The starting design was a 126-residue nanobody that rested all three CDR loops against a Veg family protein from Clostridia, covering a hydrophobic patch between helices and the strands beside it.

Target sequence: MFSKSDIENFKKKLELMVGKTIIFRYNYNKTKVKKDGVIYEGVIENISSNVIVLRKNINGNIGLIESYTFVDILSGDMEIIDIY

Starting nanobody: EVQLVESGGGLVQAGGSLRLFCAASGFTSIFFRIAWLRQAPGKRREWVADINVGGSTNYADSVKDRFTISRDNAKNTVSLQMNSLKPEDTAIYFCARESRAARYYDDPYSEEYLYWGQGTQVTVSS

A model of the two together, with the target as the first chain:
């Protein structure tokens, strides 16, 4: 798992991605193989203490602001597919 | 863009071991799930194992308990330790990351993986 220094490095790298488009899957169903989660697209607006803040722009929900914890990412509940 | 380079393949006798490495270039590689795939002659490319950013692992039944995937995010590497190798493990092994099209993916042999290397050959002799 991530050490304290790994989390700091993770956060610093995420901060450099502010303004970029992120594509991610959010999996509510915790399966071991092949996630069945919903795929979202948004723009990274901000990185704060332990959250990533996004503006989602999919399926008519343009401008919707949501936040996700780093734990969501590290646990695999939120799976980053691409950043561009 | 991100490049993935596989290494560590070779010729080994059945029952032997090899360790494969996947070196990711590119700044963002620590954010992504990385998978090992393999393709034997005349067969479709198949998923072998994957590891998420937090270190959770999944394995194909055919390699479970023999292969171990691990990652070192500081070095931007993912490795595959392959023990108790069998002739059936003979294949070109690729490391890959999930594509943007993955939302429609429900088949381990589909085009869910976009970014992958040139592969490294593993040959297991009897």
């Amino acid at each position: 798992m991530f050490s304290k220094s790994d989390i700091e490095n993770f956060k610093k790298k995420l901060e450099l991605m502010v303004g970029k488009t992120i594509i991610f899957r959010y999996n509510y169903n915790k399966t071991k193989v092949k996630k069945d989660g919903v795929i979202y697209e948004g723009v990274i607006e901000n990185i704060s203490s332990n959250v990533i803040v996004l503006r989602k722009n999919i399926n008519g929900n343009i401008g919707l602001i949501e936040s996700y914890t780093f734990v969501d990412i590290l646990s695999g509940d939120m799976e980053i597919i691409d950043i561009y | 863009e991100v490049q993935l380079v596989e290494s560590g393949g070779g010729l080994v006798q059945a029952g032997g071991s090899l360790r494969l490495f996947c070196a990711a270039s590119g700044f963002t590689s620590i954010f992504f799930r990385i998978a090992w795939l393999r393709q034997a002659p005349g067969k479709r490319r198949e998923w072998v194992a994957d590891i998420n950013v937090g270190g959770s692992t999944n394995y194909a039944d055919s390699v479970k308990d023999r292969f171990t995937i691990s990652r070192d995010n500081a070095k931007n590497t993912v490795s595959l330790q392959m023990n108790s190798l069998k002739p059936e493990d003979t294949a070109i092994y690729f490391c890959a990351r999930e594509s943007r099209a993955a939302r429609y993916y429900d088949d381990p042999y589909s085009e869910e993986y976009l970014y992958w290397g040139q592969g490294t050959q593993v040959t297991v002799s009897s």

Residues are numbered sequentially along each chain, not by an antibody scheme. In CDR1, F31 nestled among target F10, L14, M17 and I83, while F32 lay along target I80 to D82. V53 of CDR2 met target I73 and L74. Salt bridges joined binder R33 to target E79, binder E98 to target R25, and binder R97 and R100 to target D82. All structures and outcomes here come from computed predictions, not from measurements.

## Variant 1: positions 28, 97 and 103

The first variant combined T28->L, R97->G and R103->S. T28 had no steady partner, R97 held target D82 and hydrogen-bonded to the backbone of target I81, and R103 leaned on target I39. Computed binding went down sharply, and no reliable pose emerged. Losing both R97 interactions was a plausible cause, though it was not tested alone.

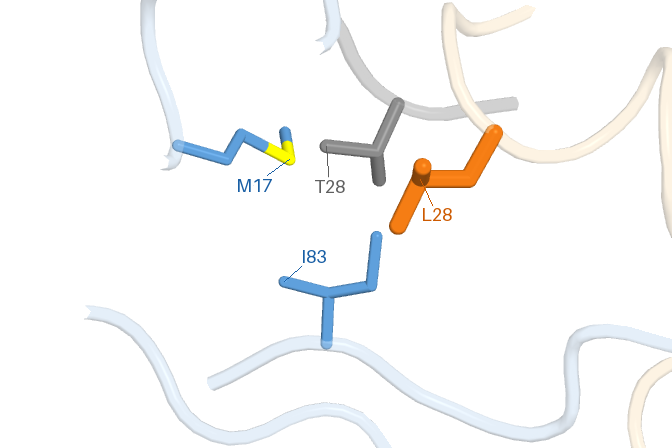
T28->L near target M17 and I83, with the old side chain gray, the new one orange and target residues blue. The close-ups each come from a single predicted structure, whose polar contacts are dashed; the text goes by what most predictions agree on, which may be fewer bonds.

## Variant 2: positions 32, 33 and 98

F32->R replaced the ring lying along target I80 to D82, while R33->K and E98->D shortened the partners of target E79 and R25. The predicted effect was strongly negative, leaving the binder's placement uncertain. The strand may need a nonpolar cover, and salt bridges depend on reach as well as charge.

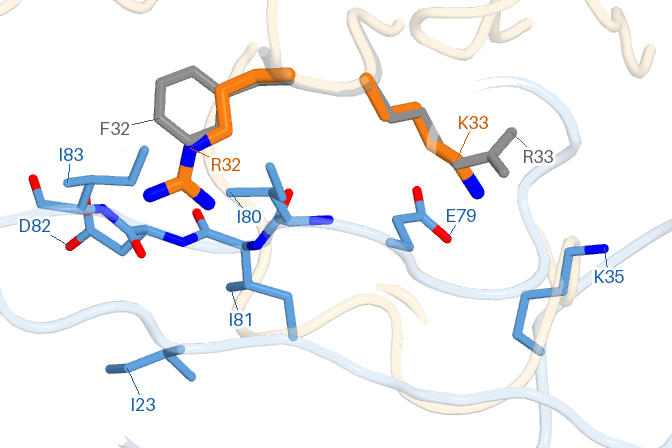
F32->R and R33->K, overlaid on the earlier pose beside target E79 to I83.

## Variant 3: positions 32 and 100

F32->W enlarged that same ring, and R100->F replaced a CDR3 arginine touching target I23, D82 and Y84. The pair was predicted to be very harmful. No dependable contacts could be read, but crowding at the strand or the loss of a bridge to target D82 could have been responsible.

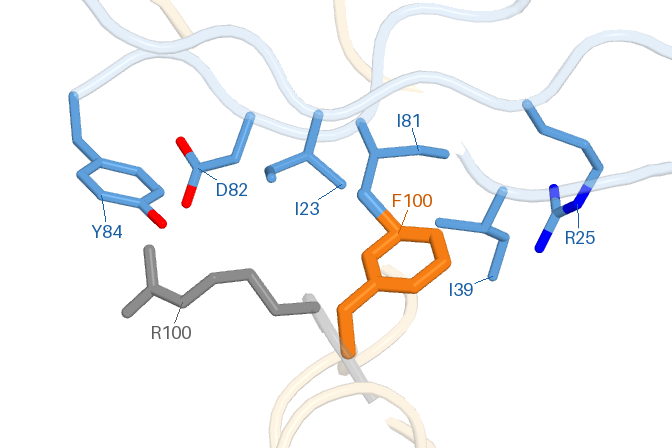
R100->F among target I23, I81, D82 and Y84.

## Variant 4: positions 31, 99 and 100

F31->R came with S99->M and R100->I. F31 had filled the hydrophobic patch, S99 grazed target I81, and R100 paired with target D82. Computed binding fell steeply, without a settled pose. A charged group was probably a poor replacement for a ring surrounded by nonpolar side chains, and a salt bridge was removed besides.

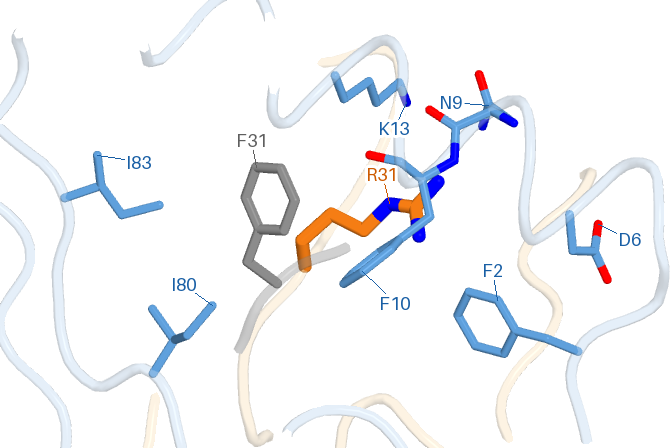
F31->R, overlaid on the earlier pose near target F10, K13, I80 and I83.

## Variant 5: positions 54, 97 and 99

G54->I added a branched side chain where CDR2 brushed target F2 and L74. Alongside it, R97->K and S99->M altered the residues facing target D82 and I81. The predicted effect was negative, and the pose was unresolved. Isoleucine may have lacked room, and lysine may not have reproduced arginine's hydrogen bonds.

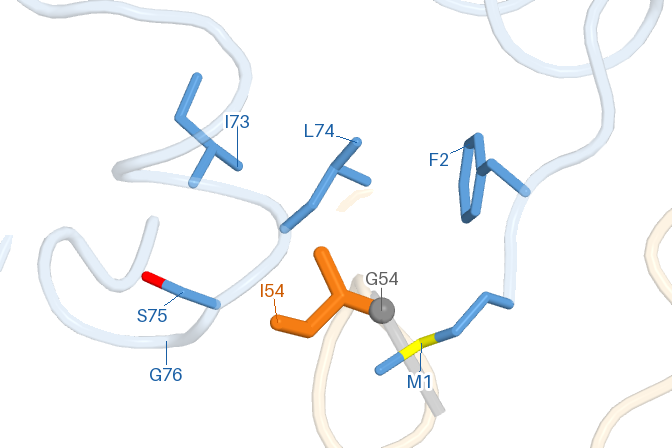
G54->I, overlaid on the earlier pose near target F2, I73 and L74.

## Variant 6: positions 33 and 97

R33->H and R97->Y exchanged the arginines paired with target E79 and D82 for rings. Computed binding dropped far below that of the working design, still the starting nanobody. No trustworthy arrangement was found, perhaps because two largely neutral rings could not complement the acidic strand.

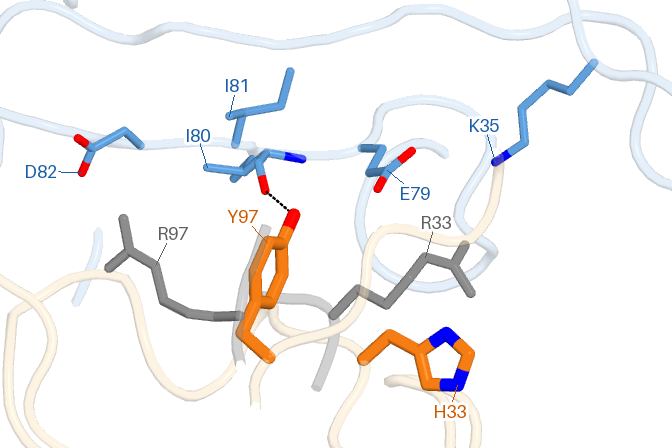
R33->H and R97->Y beside target K35 and E79 to D82.

## Variant 7: positions 54 and 103

G54->L added bulk near target F2 and L74, and R103->K changed the side chain resting on target I39. Together they were predicted to be very harmful and gave no clear pose. Since lysine preserved the charge, suspicion fell more on replacing glycine, which fits tight spaces and unusual backbone angles.

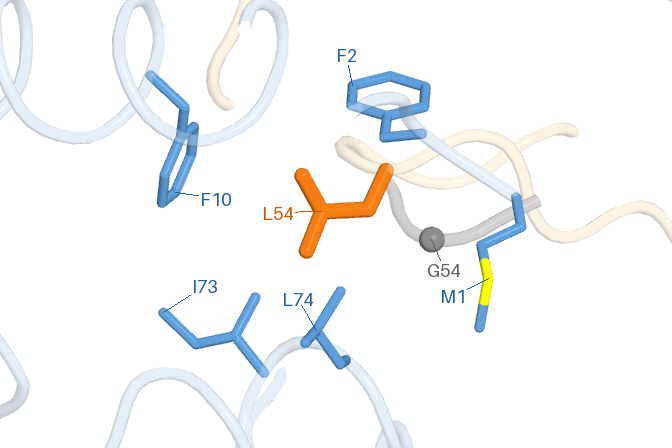
G54->L near target F2, F10, I73 and L74.

## Variant 8: positions 54 and 99

G54->R and S99->Y enlarged two small residues, the first skimming target F2 and L74 and the second target I81. Computed binding went down, and the new contacts could not be assigned. A light contact did not necessarily mean that there was room to fill.

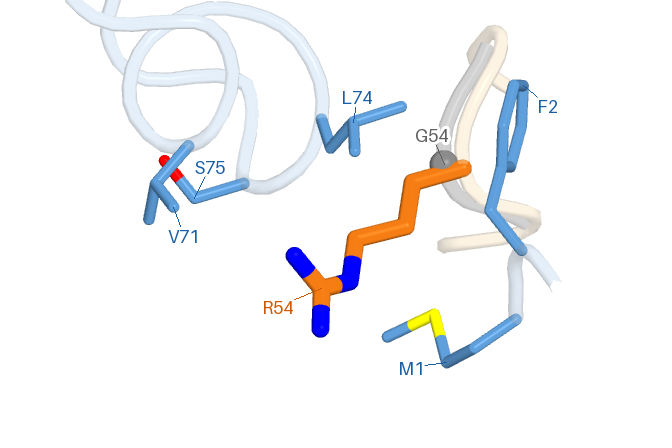
G54->R, overlaid on the earlier pose near target F2, L74 and S75.

## Variant 9: positions 28 and 54

T28->W, at a CDR1 site without a steady contact, accompanied G54->L beside target F2 and L74. The predicted effect was strongly negative, with no convincing placement. Both variants carrying L54 had now fared badly, which suggested, without isolating it, that leucine fitted poorly there.

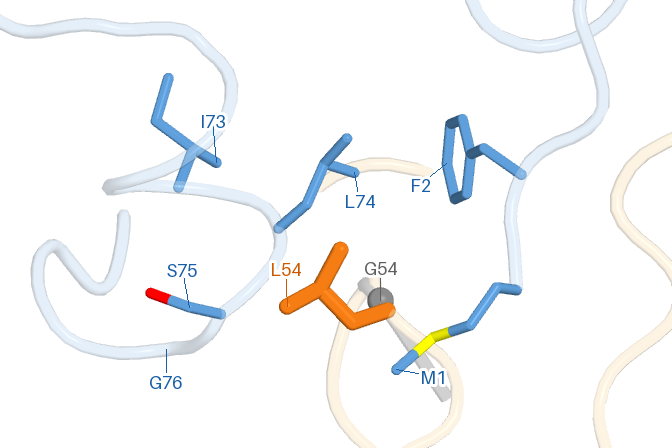
G54->L, overlaid on the earlier pose near target F2 and I73 to G76.

## Variant 10: positions 31, 33 and 105

F31->H put a polar ring in the hydrophobic patch, R33->I replaced the partner of target E79, and Y105->R replaced a tyrosine lying against target K34. Computed binding went down heavily, and the geometry was left in doubt. Poorer packing, a missing salt bridge and repulsion from that lysine could each have contributed.

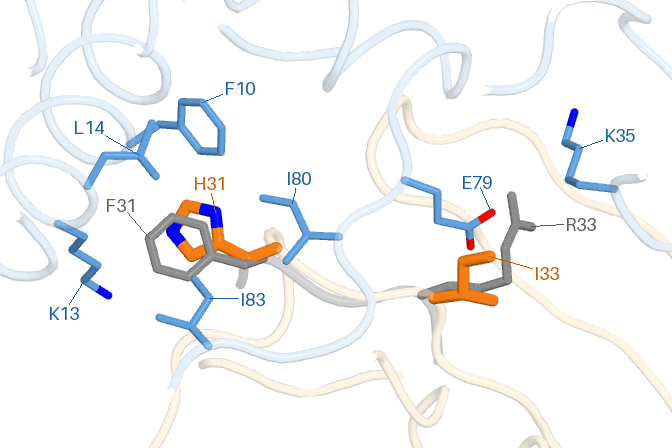
F31->H and R33->I, overlaid on the earlier pose near target F10, L14, E79 and I83.

## Variant 11: positions 27 and 97

F27->S changed a CDR1 residue with no steady target contact, while R97->Y changed the link to target I81 and D82. This combination was predicted to be harmful and yielded no firm pose. Tyrosine could not supply the salt bridge, and F27 may have supported the shape of its own loop.

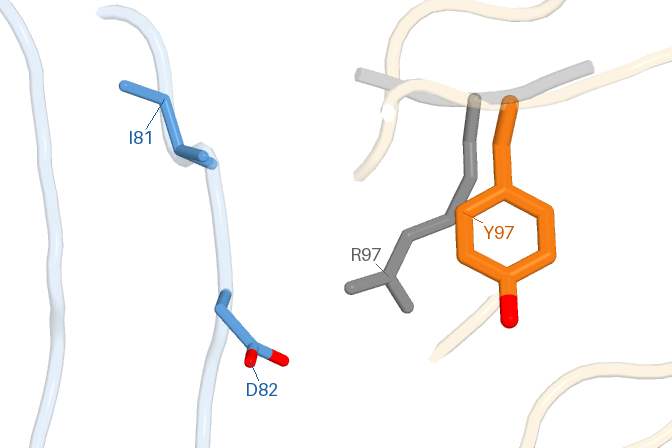
R97->Y beside target I81 and D82.

## Variant 12: positions 54 and 103

G54->N introduced an amide near target F2 and L74, and R103->W put an indole where arginine had met target I39. Computed binding declined. With the pose undetermined, contacts offered no explanation, although the result again fitted a preference for glycine at position 54.

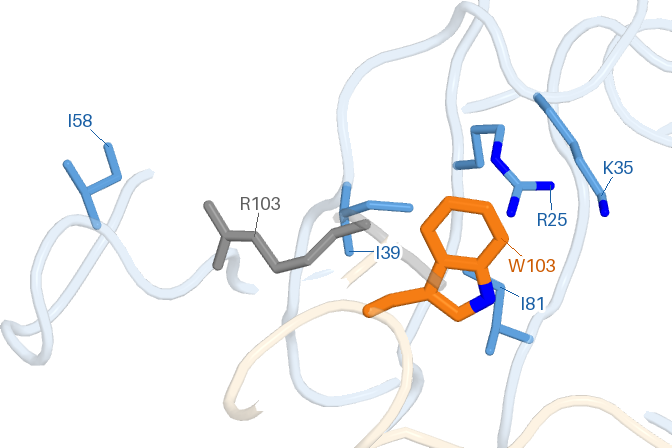
R103->W near target R25, K35 and I39.

## Variant 13: positions 31 and 98

F31->D placed a carboxylate at the hydrophobic patch, and E98->Y replaced the glutamate that paired with target R25 and touched target I81. The predicted effect was large and negative, and no credible pose remained. Burying a charge while giving up a salt bridge was probably costly.

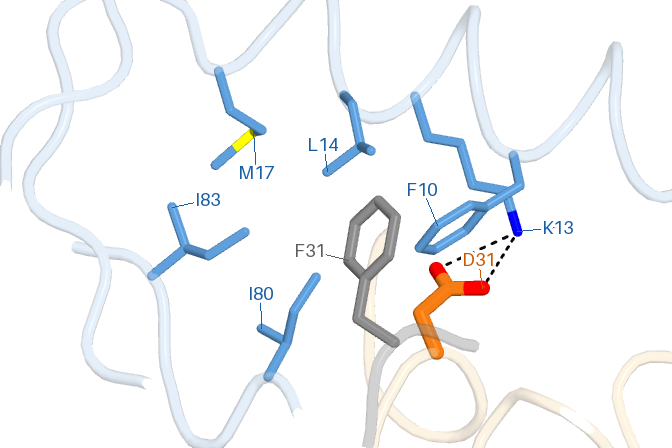
F31->D among target F10, K13, L14, M17, I80 and I83.

## Variant 14: positions 28 and 52

T28->E was paired with N52->Q. T28 had lacked a steady partner, and N52 in CDR2 only brushed target L74, S75 and G76. Computed binding went up, and this variant became the working design.

E28 lay against target K13 and formed a salt bridge with it, whereas Q52 made no steady contact. Binder I30 moved from target K13 to F2, and packing was lost between R33 and target E79 and between V53 and target I73. The new charge pair at the rim of the hydrophobic patch was the likeliest benefit, though the substitutions were not separated.

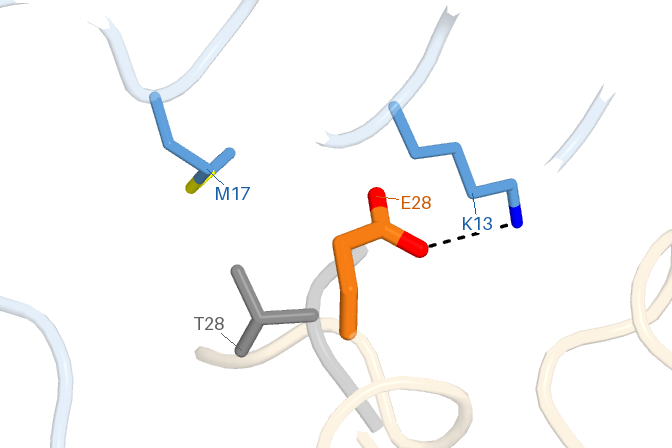
T28->E beside target K13 and M17.

## Variant 15: positions 53, 99 and 106

V53->P, S99->N and D106->G changed three lightly engaged residues. V53 now only grazed target F2, F10, I73 and L74, while S99 brushed target I81 and D106 target K35. The set was predicted to be very helpful, and all three joined E28 and Q52 in the working design.

P53 settled against target L74, N99 still skimmed target I81, and G106 had no steady partner. Binder Y104 took over target I39 from R103, which also left target I23, and F31 lost its contact with target I80. Proline may have stiffened CDR2 against a nonpolar surface while glycine let CDR3 rearrange, but no single substitution could be credited.

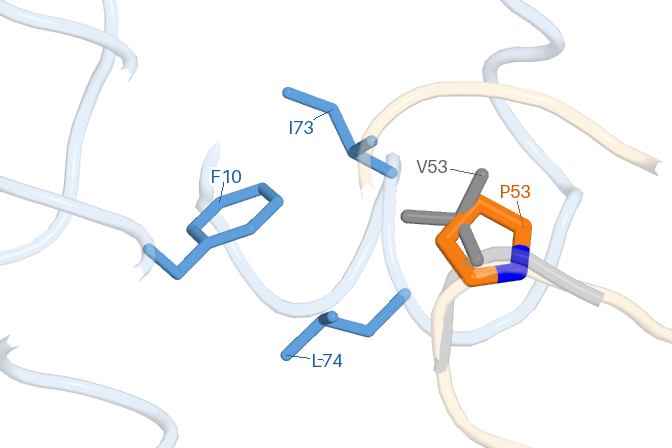
V53->P beside target F10, I73 and L74.

## Variant 16: positions 32 and 97

F32->P and R97->H both altered the hold on one strand, where F32 covered target I80 to I83 and R97 engaged target I81 and D82. Computed binding fell far below the working design's, and neither substitution was kept. The pose became unreliable, plausibly because proline offered less surface and histidine lacked arginine's reach and dependable charge.

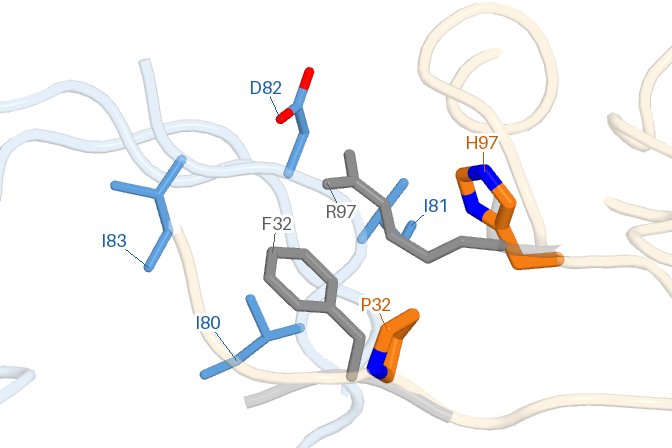
F32->P and R97->H along target I80 to I83.

## Variant 17: positions 31 and 33

F31->L shrank the residue touching target F10, K13, L14, M17 and I83. R33->W replaced an arginine that by now sat near the like charges of target R25 and K35. The predicted effect was strongly negative, so the working design stood.

The pose shifted, with L31 reaching only target F10 and L14, and W33 resting on target E79. Binder E98 lost its bridge to target R25, and R100 its packing against target D82. New hydrogen bonds, from Q52 to the backbone of target L74 and S75 and from the R100 backbone to target E79, did not compensate. Leucine may have underfilled the patch, or tryptophan may have displaced the binder.

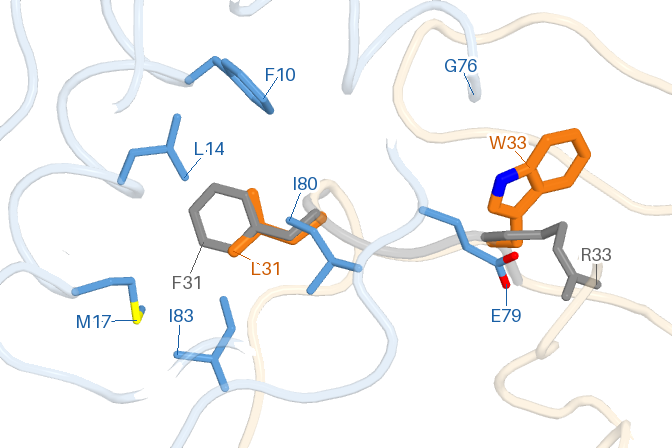
F31->L and R33->W near target F10, L14, M17, E79 and I83.

## The final design and what the target favored

The best design was variant 15, carrying T28->E, N52->Q, V53->P, S99->N and D106->G. Its predicted binding was far better than the start's, and its interface was modelled with confidence.

Final nanobody: EVQLVESGGGLVQAGGSLRLFCAASGFESIFFRIAWLRQAPGKRREWVADIQPGGSTNYADSVKDRFTISRDNAKNTVSLQMNSLKPEDTAIYFCARENRAARYYGDPYSEEYLYWGQGTQVTVSS

In this complex, Q52 hydrogen-bonded to target E79, and G54 made a backbone-to-backbone hydrogen bond with target L74. Y104 covered target G37 to I39, and P108 touched target K35.

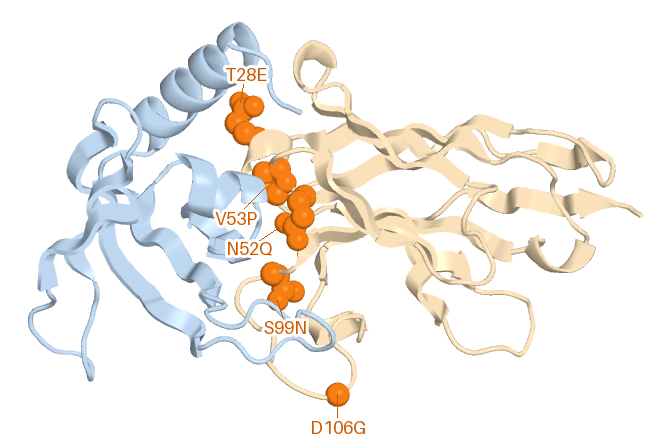
The whole final complex, with the target pale blue, the binder pale orange and side chains differing from the start as orange spheres.

Because substitutions always came in groups, the preferences at single positions remain inferences. The predictions favored phenylalanine at binder position 31, in the patch around target F10, L14 and M17, and at 32, along target I80 to I83. Around this core they favored complementary charges: arginines at 97 and 100 for target D82, glutamate at 98 for target R25 and K35, and glutamate at 28 for target K13. Beside target L74, the preferred CDR2 had proline at 53 and glycine at 54.

Every variant that replaced binder F31, F32, G54, R97, E98 or R100 lowered computed binding, as did those replacing R33 or R103, whose final roles were less clear. The predictions thus argued against charge in the hydrophobic core, bulk at position 54 and the removal of salt bridges, and for adjusting other lightly engaged residues at the rim.